Client: My target is the bacterial acyl carrier protein AcpXL: MPQPASAQIEEGVIDVLKNVSRRPIEPMLQSDLVADLGFDSLQVLEVIAELEDRFDISIPLNDVPATRTVAQVVAQVAALVEGRSSA

My starting design is an antibody Fv: VH: QVQLVQSGAEVKKPGASVKVSCKASGYTFTRKRIHWVRQAPGQGLEWMGWIEPESGNTNYAQKVQGRVTMTADTSTSTAYMDLRSLRSDDTAVYYCARRLGLLALGVWGQGTTVTVSS VL: DIVMTQTPLSLSVTPGQPASISCKSSQSLMFSDDVSLLYWYLQKPGQPPQLLIYEASFRASGVPDRFSGSGSGTDFTLKISRVEAEDVGIYYCMQTFNEPWTFGQGTKVEIK

Here is the predicted structure of the unmutated complex.
Amino acid sequence: MPQPASAQIEEGVIDVLKNVSRRPIEPMLQSDLVADLGFDSLQVLEVIAELEDRFDISIPLNDVPATRTVAQVVAQVAALVEGRSSA
Amino acid sequence: QVQLVQSGAEVKKPGASVKVSCKASGYTFTRKRIHWVRQAPGQGLEWMGWIEPESGNTNYAQKVQGRVTMTADTSTSTAYMDLRSLRSDDTAVYYCARRLGLLALGVWGQGTTVTVSS
Amino acid sequence: DIVMTQTPLSLSVTPGQPASISCKSSQSLMFSDDVSLLYWYLQKPGQPPQLLIYEASFRASGVPDRFSGSGSGTDFTLKISRVEAEDVGIYYCMQTFNEPWTFGQGTKVEIK
């Protein structure tokens, strides 16, 4: 059966985070990318680039400092995916 | 090894159209946007926009908006840039390019020279 | 659109001497305190552009250490500590902070 759209987005976000990480991580929705998962600024940029490619979205860079947890990333990606479809 | 191989040189008259191809290999074609950049003789580089190959979504630079169509054929891993209503100032080398991590264009095609003359 | 301004537009350099190229952006390119979305390319004669420096200061793979980038925000510099014959070409800065992605006008480096 096809997965719900939000579950597909969460799975994709987690895959990107695991691929960009320099070490094994187990991202949880509440995990902070910097404080909990240990991403530096270059890794955050790489995550952004991979998310843009994977989900066919454009992530405003000015919004990135306010997006700190995995859950917030998932929510932002979901909103951008929905905005693309309804535009 | 990641490669972008472009179609050959074109000579066109004003008012005509040109379609440049860019065949990708060495990576999953549907996973990366293809950007197009052009360079008029003796001039700098001008970003034209990108296509996402799986969805067909595009974003065009305002200067070429309305005259450009970017498409992709996922079965052949080939992106296309179609520029219509050609003018003499569209004479340029046209490059396709792909990001290499960190938001940079790191893989470039060899370029396709398009000459627009009477 | 973010305007990228390079100076000088042309350099004629004796082999083995240093070269310095300035790039200024009309808006800040700062992603974080230590990362700016500024890139340097070299276009050798008859070739497509090749990436030299990413994020203002990091050398791309295979780029000799005589190339260094510095700067942040709006003011950036590319330095070549000792220019060699293979360094001839046109150097471009580029930003990816906002679309449209924009390039500087280019700086032609020649050997005299």
């Amino acid at each position: 059966m096809p997965q719900p759209a939000s579950a597909q987005i969460e799975e994709g976000v987690i895959d990107v985070l695991k691929n960009v990480s320099r070490r094994p991580i187990e991202p949880m929705l509440q995990s902070d990318l910097v404080a909990d998962l240990g991403f530096d600024s270059l890794q955050v940029l790489e995550v952004i680039a991979e998310l843009e490619d994977r989900f066919d979205i454009s992530i405003p860079l000015n919004d990135v400092p306010a997006t700190r947890t995995v859950a917030q990333v998932v929510a932002q990606v979901a909103a951008l995916v929905e905005g693309r479809s309804s535009a | 090894q990641v490669q972008l191989v472009q179609s050959g040189a074109e000579v066109k008259k004003p008012g005509a159209s040109v379609k440049v191809s860019c065949k990708a290999s060495g990576y999953t074609f549907t996973r990366k946007r293809i950007h197009w950049v052009r360079q008029a003789p003796g001039q700098g580089l001008e970003w034209m926009g990108w296509i996402e190959p799986e969805s067909g979504n595009t974003n065009y630079a305002q200067k070429v908006q309305g005259r450009v169509t970017m498409t992709a054929d996922t079965s052949t891993s080939t992106a296309y840039m179609d520029l219509r209503s050609l003018r003499s100032d569209d004479t340029a080398v046209y490059y396709c390019a792909r990001r290499l991590g960190l938001l940079a264009l790191g893989v470039w095609g060899q370029g396709t020279t398009v000459t627009v003359s009477s | 659109d973010i305007v990228m301004t390079q100076t000088p537009l042309s350099l004629s350099v004796t082999p083995g001497q240093p070269a310095s190229i300035s790039c200024k952006s009309s808006q800040s390119l700062m992603f974080s305190d230590d990362v700016s979305l500024l890139y340097w390319y070299l276009q050798k004669p008859g070739q497509p552009p090749q990436l030299l420096i990413y994020e203002a200061s990091f050398r791309a793979s295979g780029v000799p250490d005589r190339f260094s980038g510095s700067g942040s925000g709006t003011d950036f510099t590319l330095k070549i500590s000792r220019v060699e014959a293979e360094d001839v070409g046109i150097y471009y800065c580029m930003q990816t902070f906002n679309e449209p992605w924009t390039f500087g006008q280019g700086t032609k480096v020649e050997i005299k």

How does it sit on the target?

Consultant: Every structure and binding effect we discuss is inferred by computation, not measured. Numbering runs sequentially along each chain, without a standard antibody scheme.

The heavy chain faces an acidic stretch. Its Lys32 forms salt bridges with target Glu50 and Asp53, and its Arg99 with target Glu52 and Asp53. Heavy-chain Arg33 hydrogen-bonds to the backbone of target Ile57, while heavy-chain Glu52, Ser55 and Asn57 surround target Asp56, in a loop.

Nearby lies a largely helical, hydrophobic patch that includes target Leu42, Leu45 and Leu61. It is covered by heavy-chain Leu102 and Leu103 and light-chain Phe31, Val35, Leu37, Phe58 and Phe97.

Client: What does the first trial, heavy-chain L103Y, do?

Consultant: It ranks higher than the start and becomes the incumbent, the design to beat. In CDR-H3, leucine rests on target Leu45. Tyrosine keeps that contact, reaches target Ala49 and Glu52, and hydrogen-bonds to the latter. A ring with a polar tip seems to suit this border between hydrophobic and acidic surface.

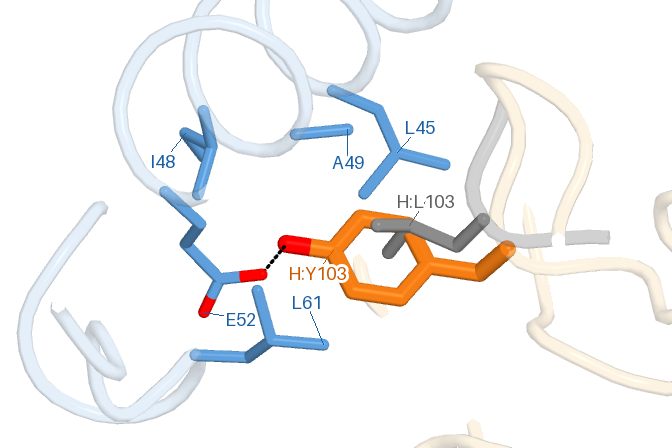
Heavy-chain L103Y, with the old side chain gray, the new one orange, and target Leu45, Ile48, Ala49, Glu52 and Leu61 blue. These views use one predicted model apiece and draw its polar contacts as dashes; a bond that most other predictions lack is treated as absent in the text.

Client: And heavy-chain K32G?

Consultant: Predicted affinity is far lower. Glycine cannot form the lysine's salt bridges to target Glu50 and Asp53, and no reliable pose emerges. That positive charge in CDR-H1 probably anchors the antibody.

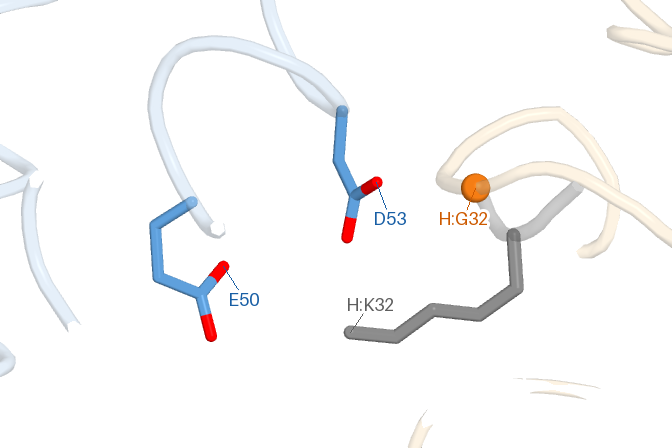
Heavy-chain K32G beside target Glu50 and Asp53.

Client: What about heavy-chain Y103N + light-chain F31Y + F58Y?

Consultant: It ranks far lower, with no dependable pose. Asparagine gives up the ring lying on target Leu45 and Ala49. Both light-chain mutations add hydroxyls at hydrophobic contacts: Phe31 meets target Val44, Leu45, Ile48, Leu61 and Val64, and Phe58 meets target Leu42. Any of the three could be responsible.

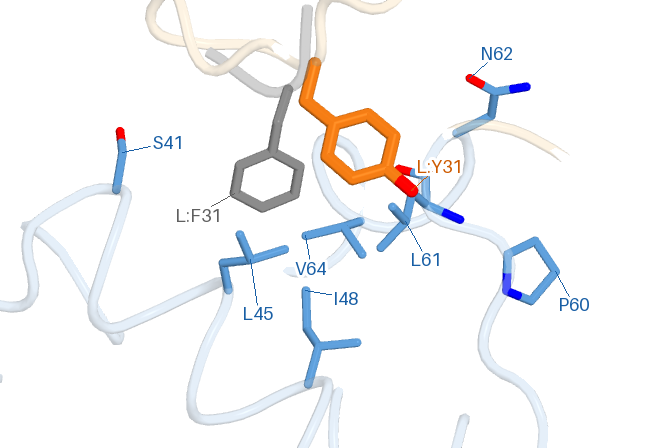
Light-chain F31Y, laid onto the incumbent's pose, near target Leu45, Ile48, Leu61 and Val64.

Client: How does heavy-chain R33E fare?

Consultant: It is predicted to be very harmful. Arginine donates a hydrogen bond to the backbone of target Ile57. Glutamate cannot, and it brings negative charge toward an acidic surface, which may be why the antibody cannot be placed with confidence.

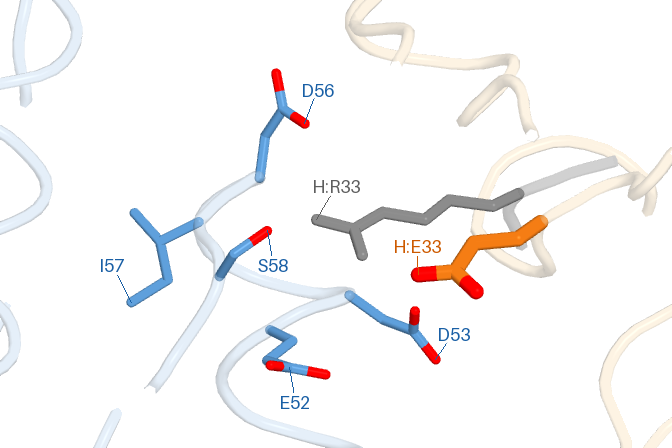
Heavy-chain R33E, laid onto the incumbent's pose, with target Glu52, Asp53, Asp56 and Ile57.

Client: And heavy-chain R99L + L102E + Y103F?

Consultant: That variant is predicted to bind far more weakly, and its placement is uncertain. It removes the arginine's salt bridges and the tyrosine's hydrogen bond, and puts a carboxylate where leucine touches target Glu46. Each looks unfavorable beside acidic residues, but their effects cannot be separated here.

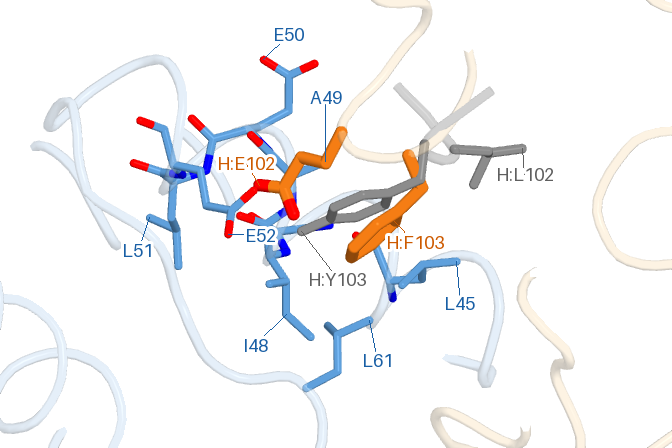
Heavy-chain Y103F + L102E, laid onto the incumbent's pose, near target Leu45, Ala49, Glu50 and Glu52.

Client: What of heavy-chain E54R + Y103L + light-chain S32G?

Consultant: It ranks far below the incumbent and has no trustworthy pose. Heavy-chain Glu54 only grazes target Met1, whereas the tyrosine and serine hydrogen-bond to target Glu52 and Ser41, respectively. Losing both bonds is a plausible cause, though the new arginine may contribute.

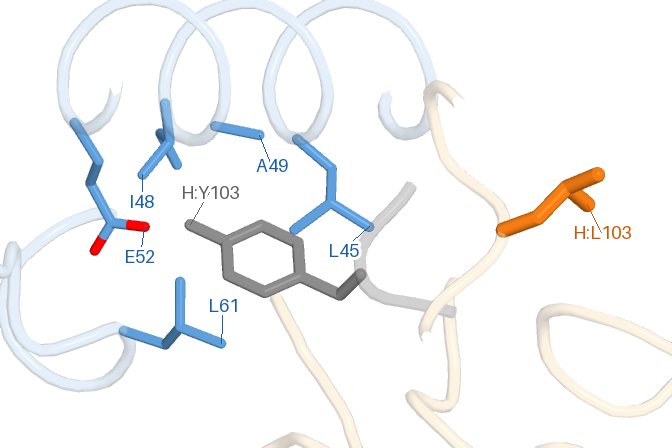
Heavy-chain Y103L, laid onto the incumbent's pose, with target Leu45, Ala49 and Glu52.

Client: Then heavy-chain R99Q + Y103I + light-chain L37R?

Consultant: Predicted affinity is much lower, and the new contacts are unresolved. The heavy chain gives up salt bridges and the tyrosine's hydrogen bond. Light-chain Leu37, which lies against target Leu45 and Leu61, becomes charged, and burying a charge is usually costly. No single mutation can be blamed.

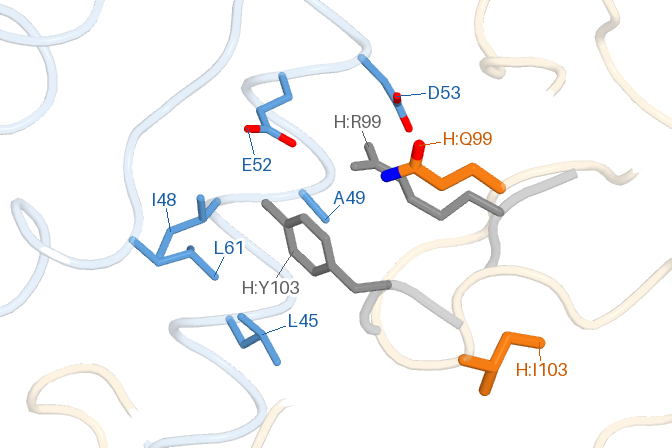
Heavy-chain Y103I + R99Q, laid onto the incumbent's pose, near target Leu45, Ala49, Glu52 and Asp53.

Client: How about heavy-chain E54L + G101A + Y103N?

Consultant: The combination is predicted to be very harmful, leaving no clear pose. Heavy-chain Gly101 skims target Leu45, Glu46 and Ala49, so an added methyl might crowd the helix. But the tyrosine ring and the peripheral glutamate go too, so the cause stays open.

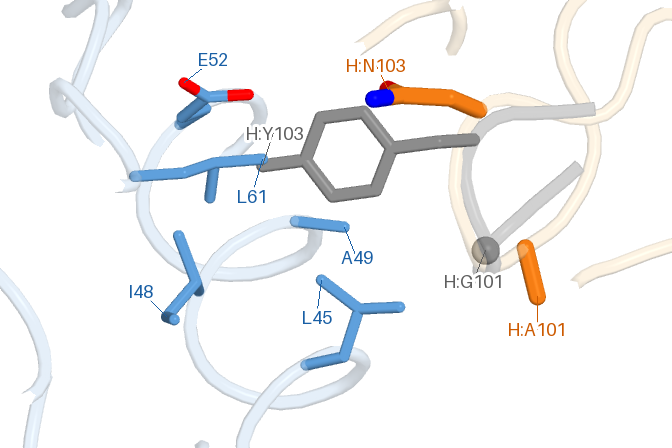
Heavy-chain Y103N + G101A, laid onto the incumbent's pose, beside target Leu45, Ala49 and Glu52.

Client: What does heavy-chain K32R do?

Consultant: It ranks lower. Lysine pairs with both target Glu50 and Asp53, while arginine pairs only with Glu50. The charge is unchanged, so the shape of the charged group appears to matter.

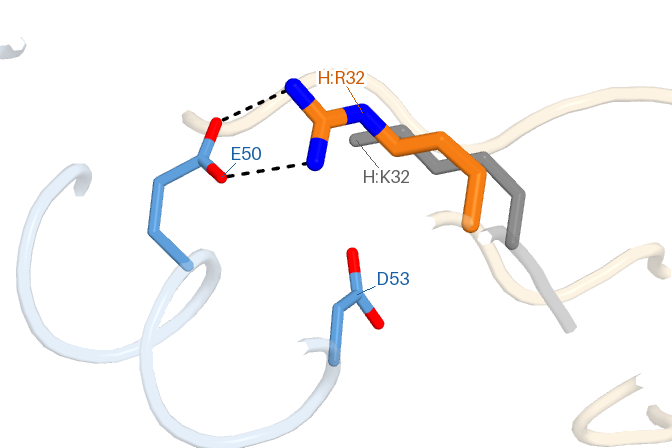
Heavy-chain K32R with target Glu50 and Asp53.

Client: And heavy-chain R31S + E52N + light-chain F58M?

Consultant: This variant is predicted to bind more tightly, so all three mutations join heavy-chain Tyr103 in the incumbent. Heavy-chain Glu52 holds a negative charge close to target Asp56, and asparagine replaces that repulsion with a hydrogen bond. This is the likeliest source of the gain, although it is not isolated. Heavy-chain position 31 only brushes target Asp53 either way, and the light-chain methionine makes no consistent contact where phenylalanine meets target Leu42.

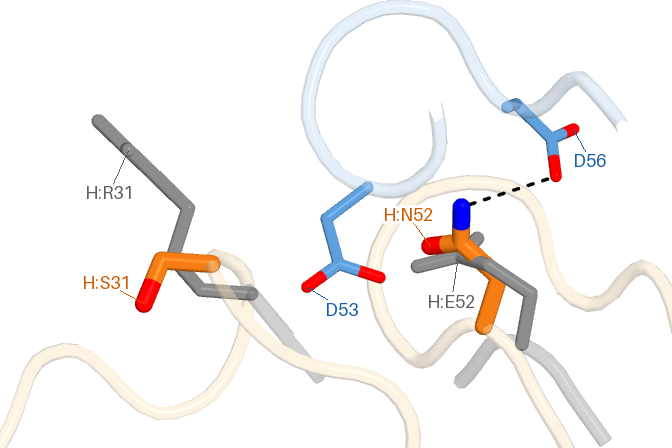
Heavy-chain E52N + R31S near target Asp53 and Asp56.

Client: What happens with heavy-chain R33K?

Consultant: Predicted affinity is lower. In this incumbent, the arginine forms a salt bridge with target Asp53 as well as its backbone bond to target Ile57. Lysine hardly reaches either, and heavy-chain Leu102 loses contact with target Leu42. Arginine's longer reach and forked tip probably let it serve both partners.

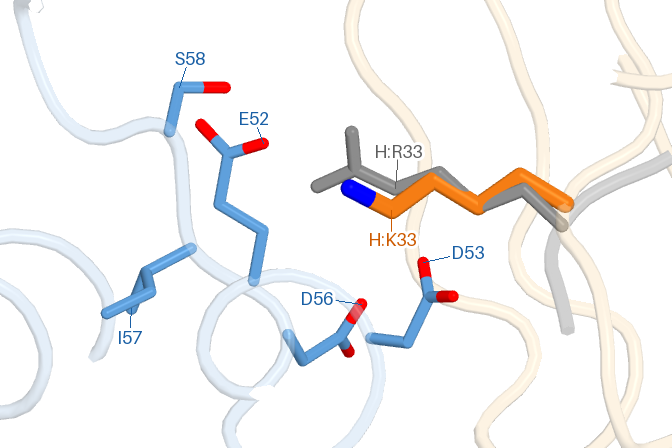
Heavy-chain R33K beside target Glu52, Asp53 and Ile57.

Client: And heavy-chain Y103L + light-chain S32G + V35M?

Consultant: It ranks far lower. Leucine keeps only target Ala49 among the tyrosine's partners, and glycine drops the serine's hydrogen bond to target Ser41. Methionine adds target Leu45 to the valine's contacts and light-chain Asp34 picks up target Ser41, but these and other rearrangements apparently do not compensate.

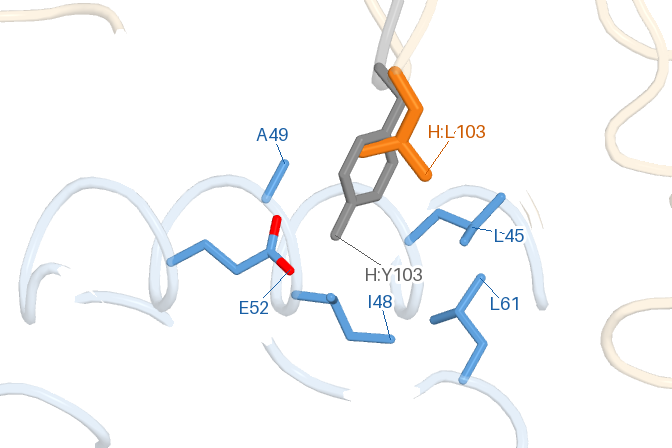
Heavy-chain Y103L with target Leu45, Ala49 and Glu52.

Client: What about heavy-chain R99N?

Consultant: It is predicted to be harmless, ranking about level, and the incumbent stays. Arginine now bridges to target Glu50 and Asp53 and hydrogen-bonds to the backbone of target Ala49, while asparagine has no stable contact. The contacts do not explain this tolerance, which cautions against blaming this position for the earlier combinations.

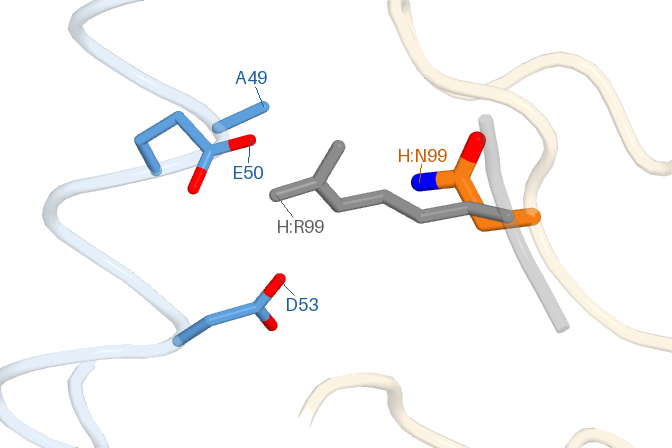
Heavy-chain R99N near target Ala49, Glu50 and Asp53.

Client: How does heavy-chain N57Y do?

Consultant: It is predicted to bind more weakly. Tyrosine touches target Asp56 and Arg84 but loses the asparagine's hydrogen bond to Asp56. Although heavy-chain Arg33 and Tyr103 gain contacts, that bond seems to be worth more.

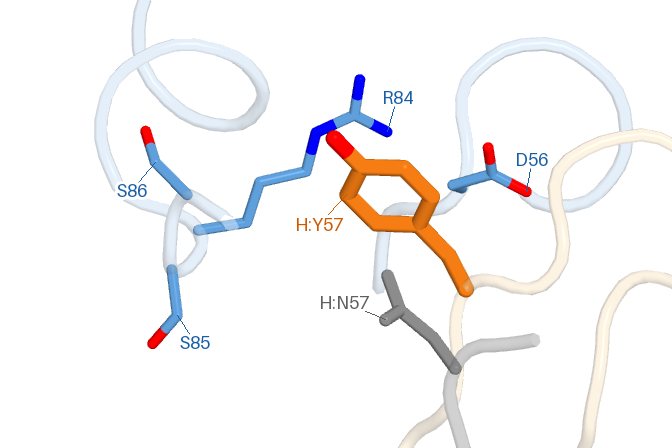
Heavy-chain N57Y beside target Asp56 and Arg84.

Client: And light-chain L37F?

Consultant: Predicted affinity is far lower. Leucine fits against target Leu45 and Leu61, whereas phenylalanine yields no convincing pose. Both are hydrophobic, so the rigid ring is probably too bulky for the space.

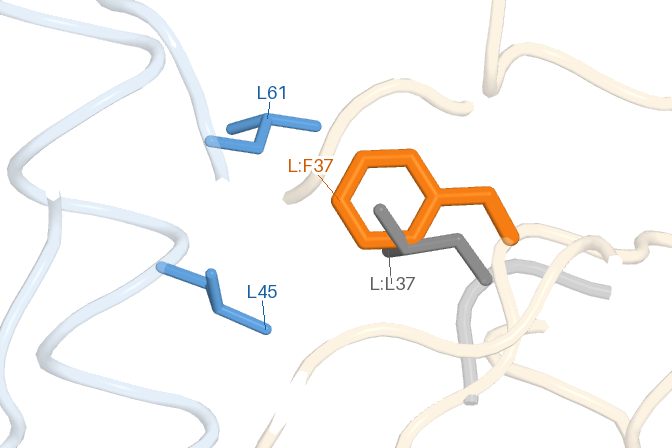
Light-chain L37F with target Leu45 and Leu61.

Client: What does heavy-chain S55H do?

Consultant: The mutation is predicted to be harmful. Serine hydrogen-bonds to target Asp56, while histidine only grazes that residue and target Arg54. A small donor appears to fit this part of CDR-H2 better.

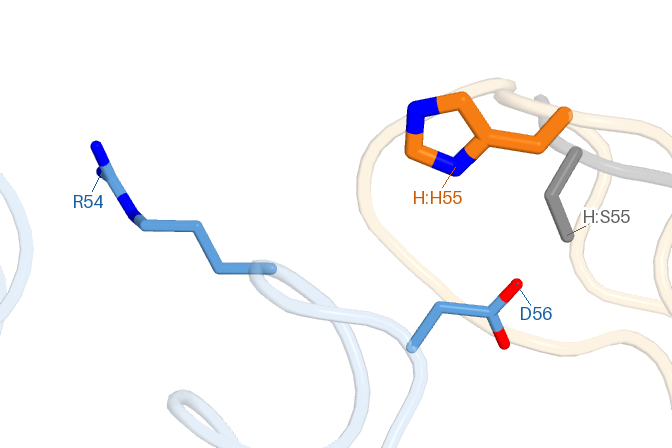
Heavy-chain S55H near target Arg54 and Asp56.

Client: What about heavy-chain Y103L alone?

Consultant: It ranks lower. Leucine retains target Ala49 but loses target Leu45 and the hydrogen bond to target Glu52, and neighboring contacts shift. This agrees with the first trial. The drop is smaller than with light-chain S32G + V35M included, suggesting that pair carries its own cost.

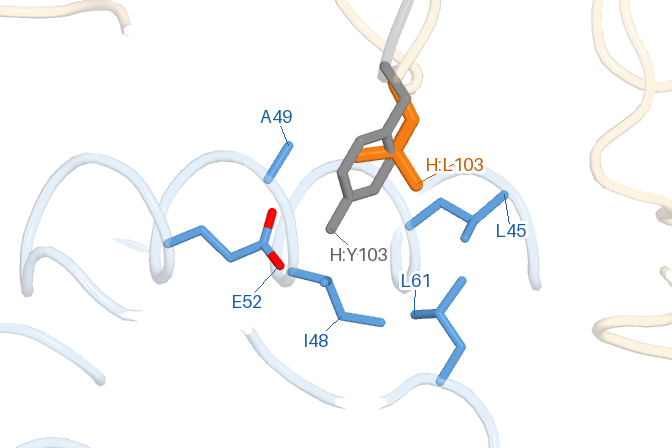
Heavy-chain Y103L beside target Leu45, Ala49, Glu52 and Leu61.

Client: And heavy-chain L102G?

Consultant: It ranks far higher and becomes the incumbent. Leucine lies against target Leu42, Leu45 and Glu46, whereas glycine merely skims target Glu46 and Ala49. New packing appears elsewhere: heavy-chain Arg33 on target Asp53, heavy-chain Arg99 on target Glu50, and light-chain Glu55 on target Leu45. Removing the side chain, or freeing the backbone, may let the surrounding loops settle closer.

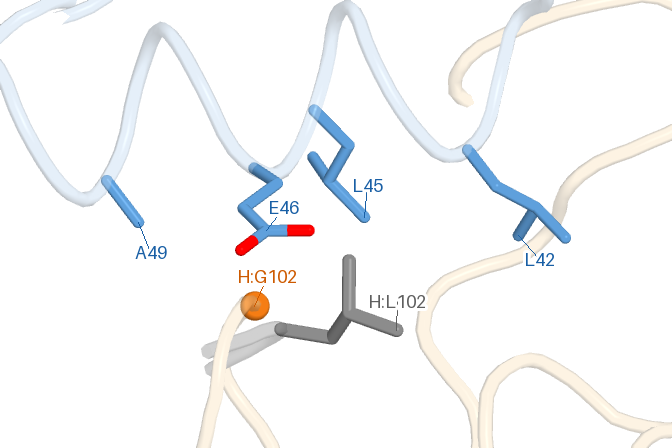
Heavy-chain L102G with target Leu42, Leu45, Glu46 and Ala49.

Client: Which design is best overall?

Consultant: The one carrying heavy-chain R31S + E52N + L102G + L103Y + light-chain F58M. It ranks far higher than the start, and its interface is confidently predicted.

Its sequence is: VH: QVQLVQSGAEVKKPGASVKVSCKASGYTFTSKRIHWVRQAPGQGLEWMGWINPESGNTNYAQKVQGRVTMTADTSTSTAYMDLRSLRSDDTAVYYCARRLGGYALGVWGQGTTVTVSS VL: DIVMTQTPLSLSVTPGQPASISCKSSQSLMFSDDVSLLYWYLQKPGQPPQLLIYEASMRASGVPDRFSGSGSGTDFTLKISRVEAEDVGIYYCMQTFNEPWTFGQGTKVEIK

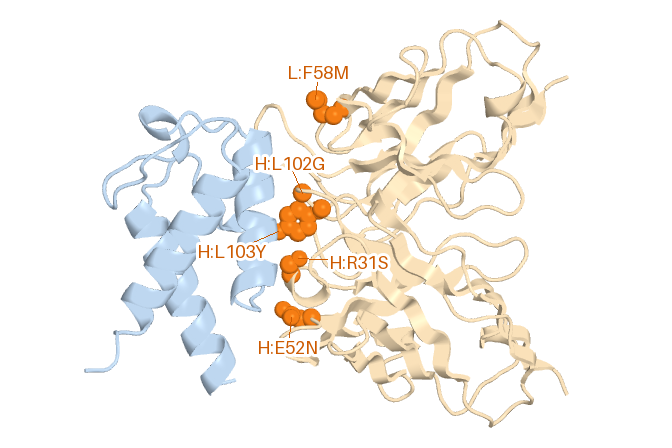
The whole final complex, with the target pale blue, the binder pale orange and side chains that differ from the start as orange spheres.

Client: So what does this target want from a binder?

Consultant: Along the acidic helix, the predictions favor positive charges of particular shapes: heavy-chain Lys32 facing target Glu50, and heavy-chain Arg33 reaching target Glu52, Asp53 and the Ile57 backbone. Heavy-chain Arg99 looks replaceable, at least by asparagine. Around target Asp56, they favor compact, neutral hydrogen-bond donors, namely heavy-chain Ser55, Asn57 and probably Asn52. In CDR-H3, they favor heavy-chain Tyr103 spanning target Leu45 and Glu52, with glycine just before it.

Over the hydrophobic patch, the best-ranked design keeps light-chain Phe31, Val35, Leu37 and Phe97, with light-chain Ser32 bonding to target Ser41, though only Leu37 is varied alone.

The predictions argue against negative charge beside the target's carboxylates, swapping lysine and arginine at heavy-chain 32 or 33, and large rings at heavy-chain 55 and 57 or light-chain 37. They also disfavor leucine at heavy-chain 102, where leaving room appears to be worth more than direct contact.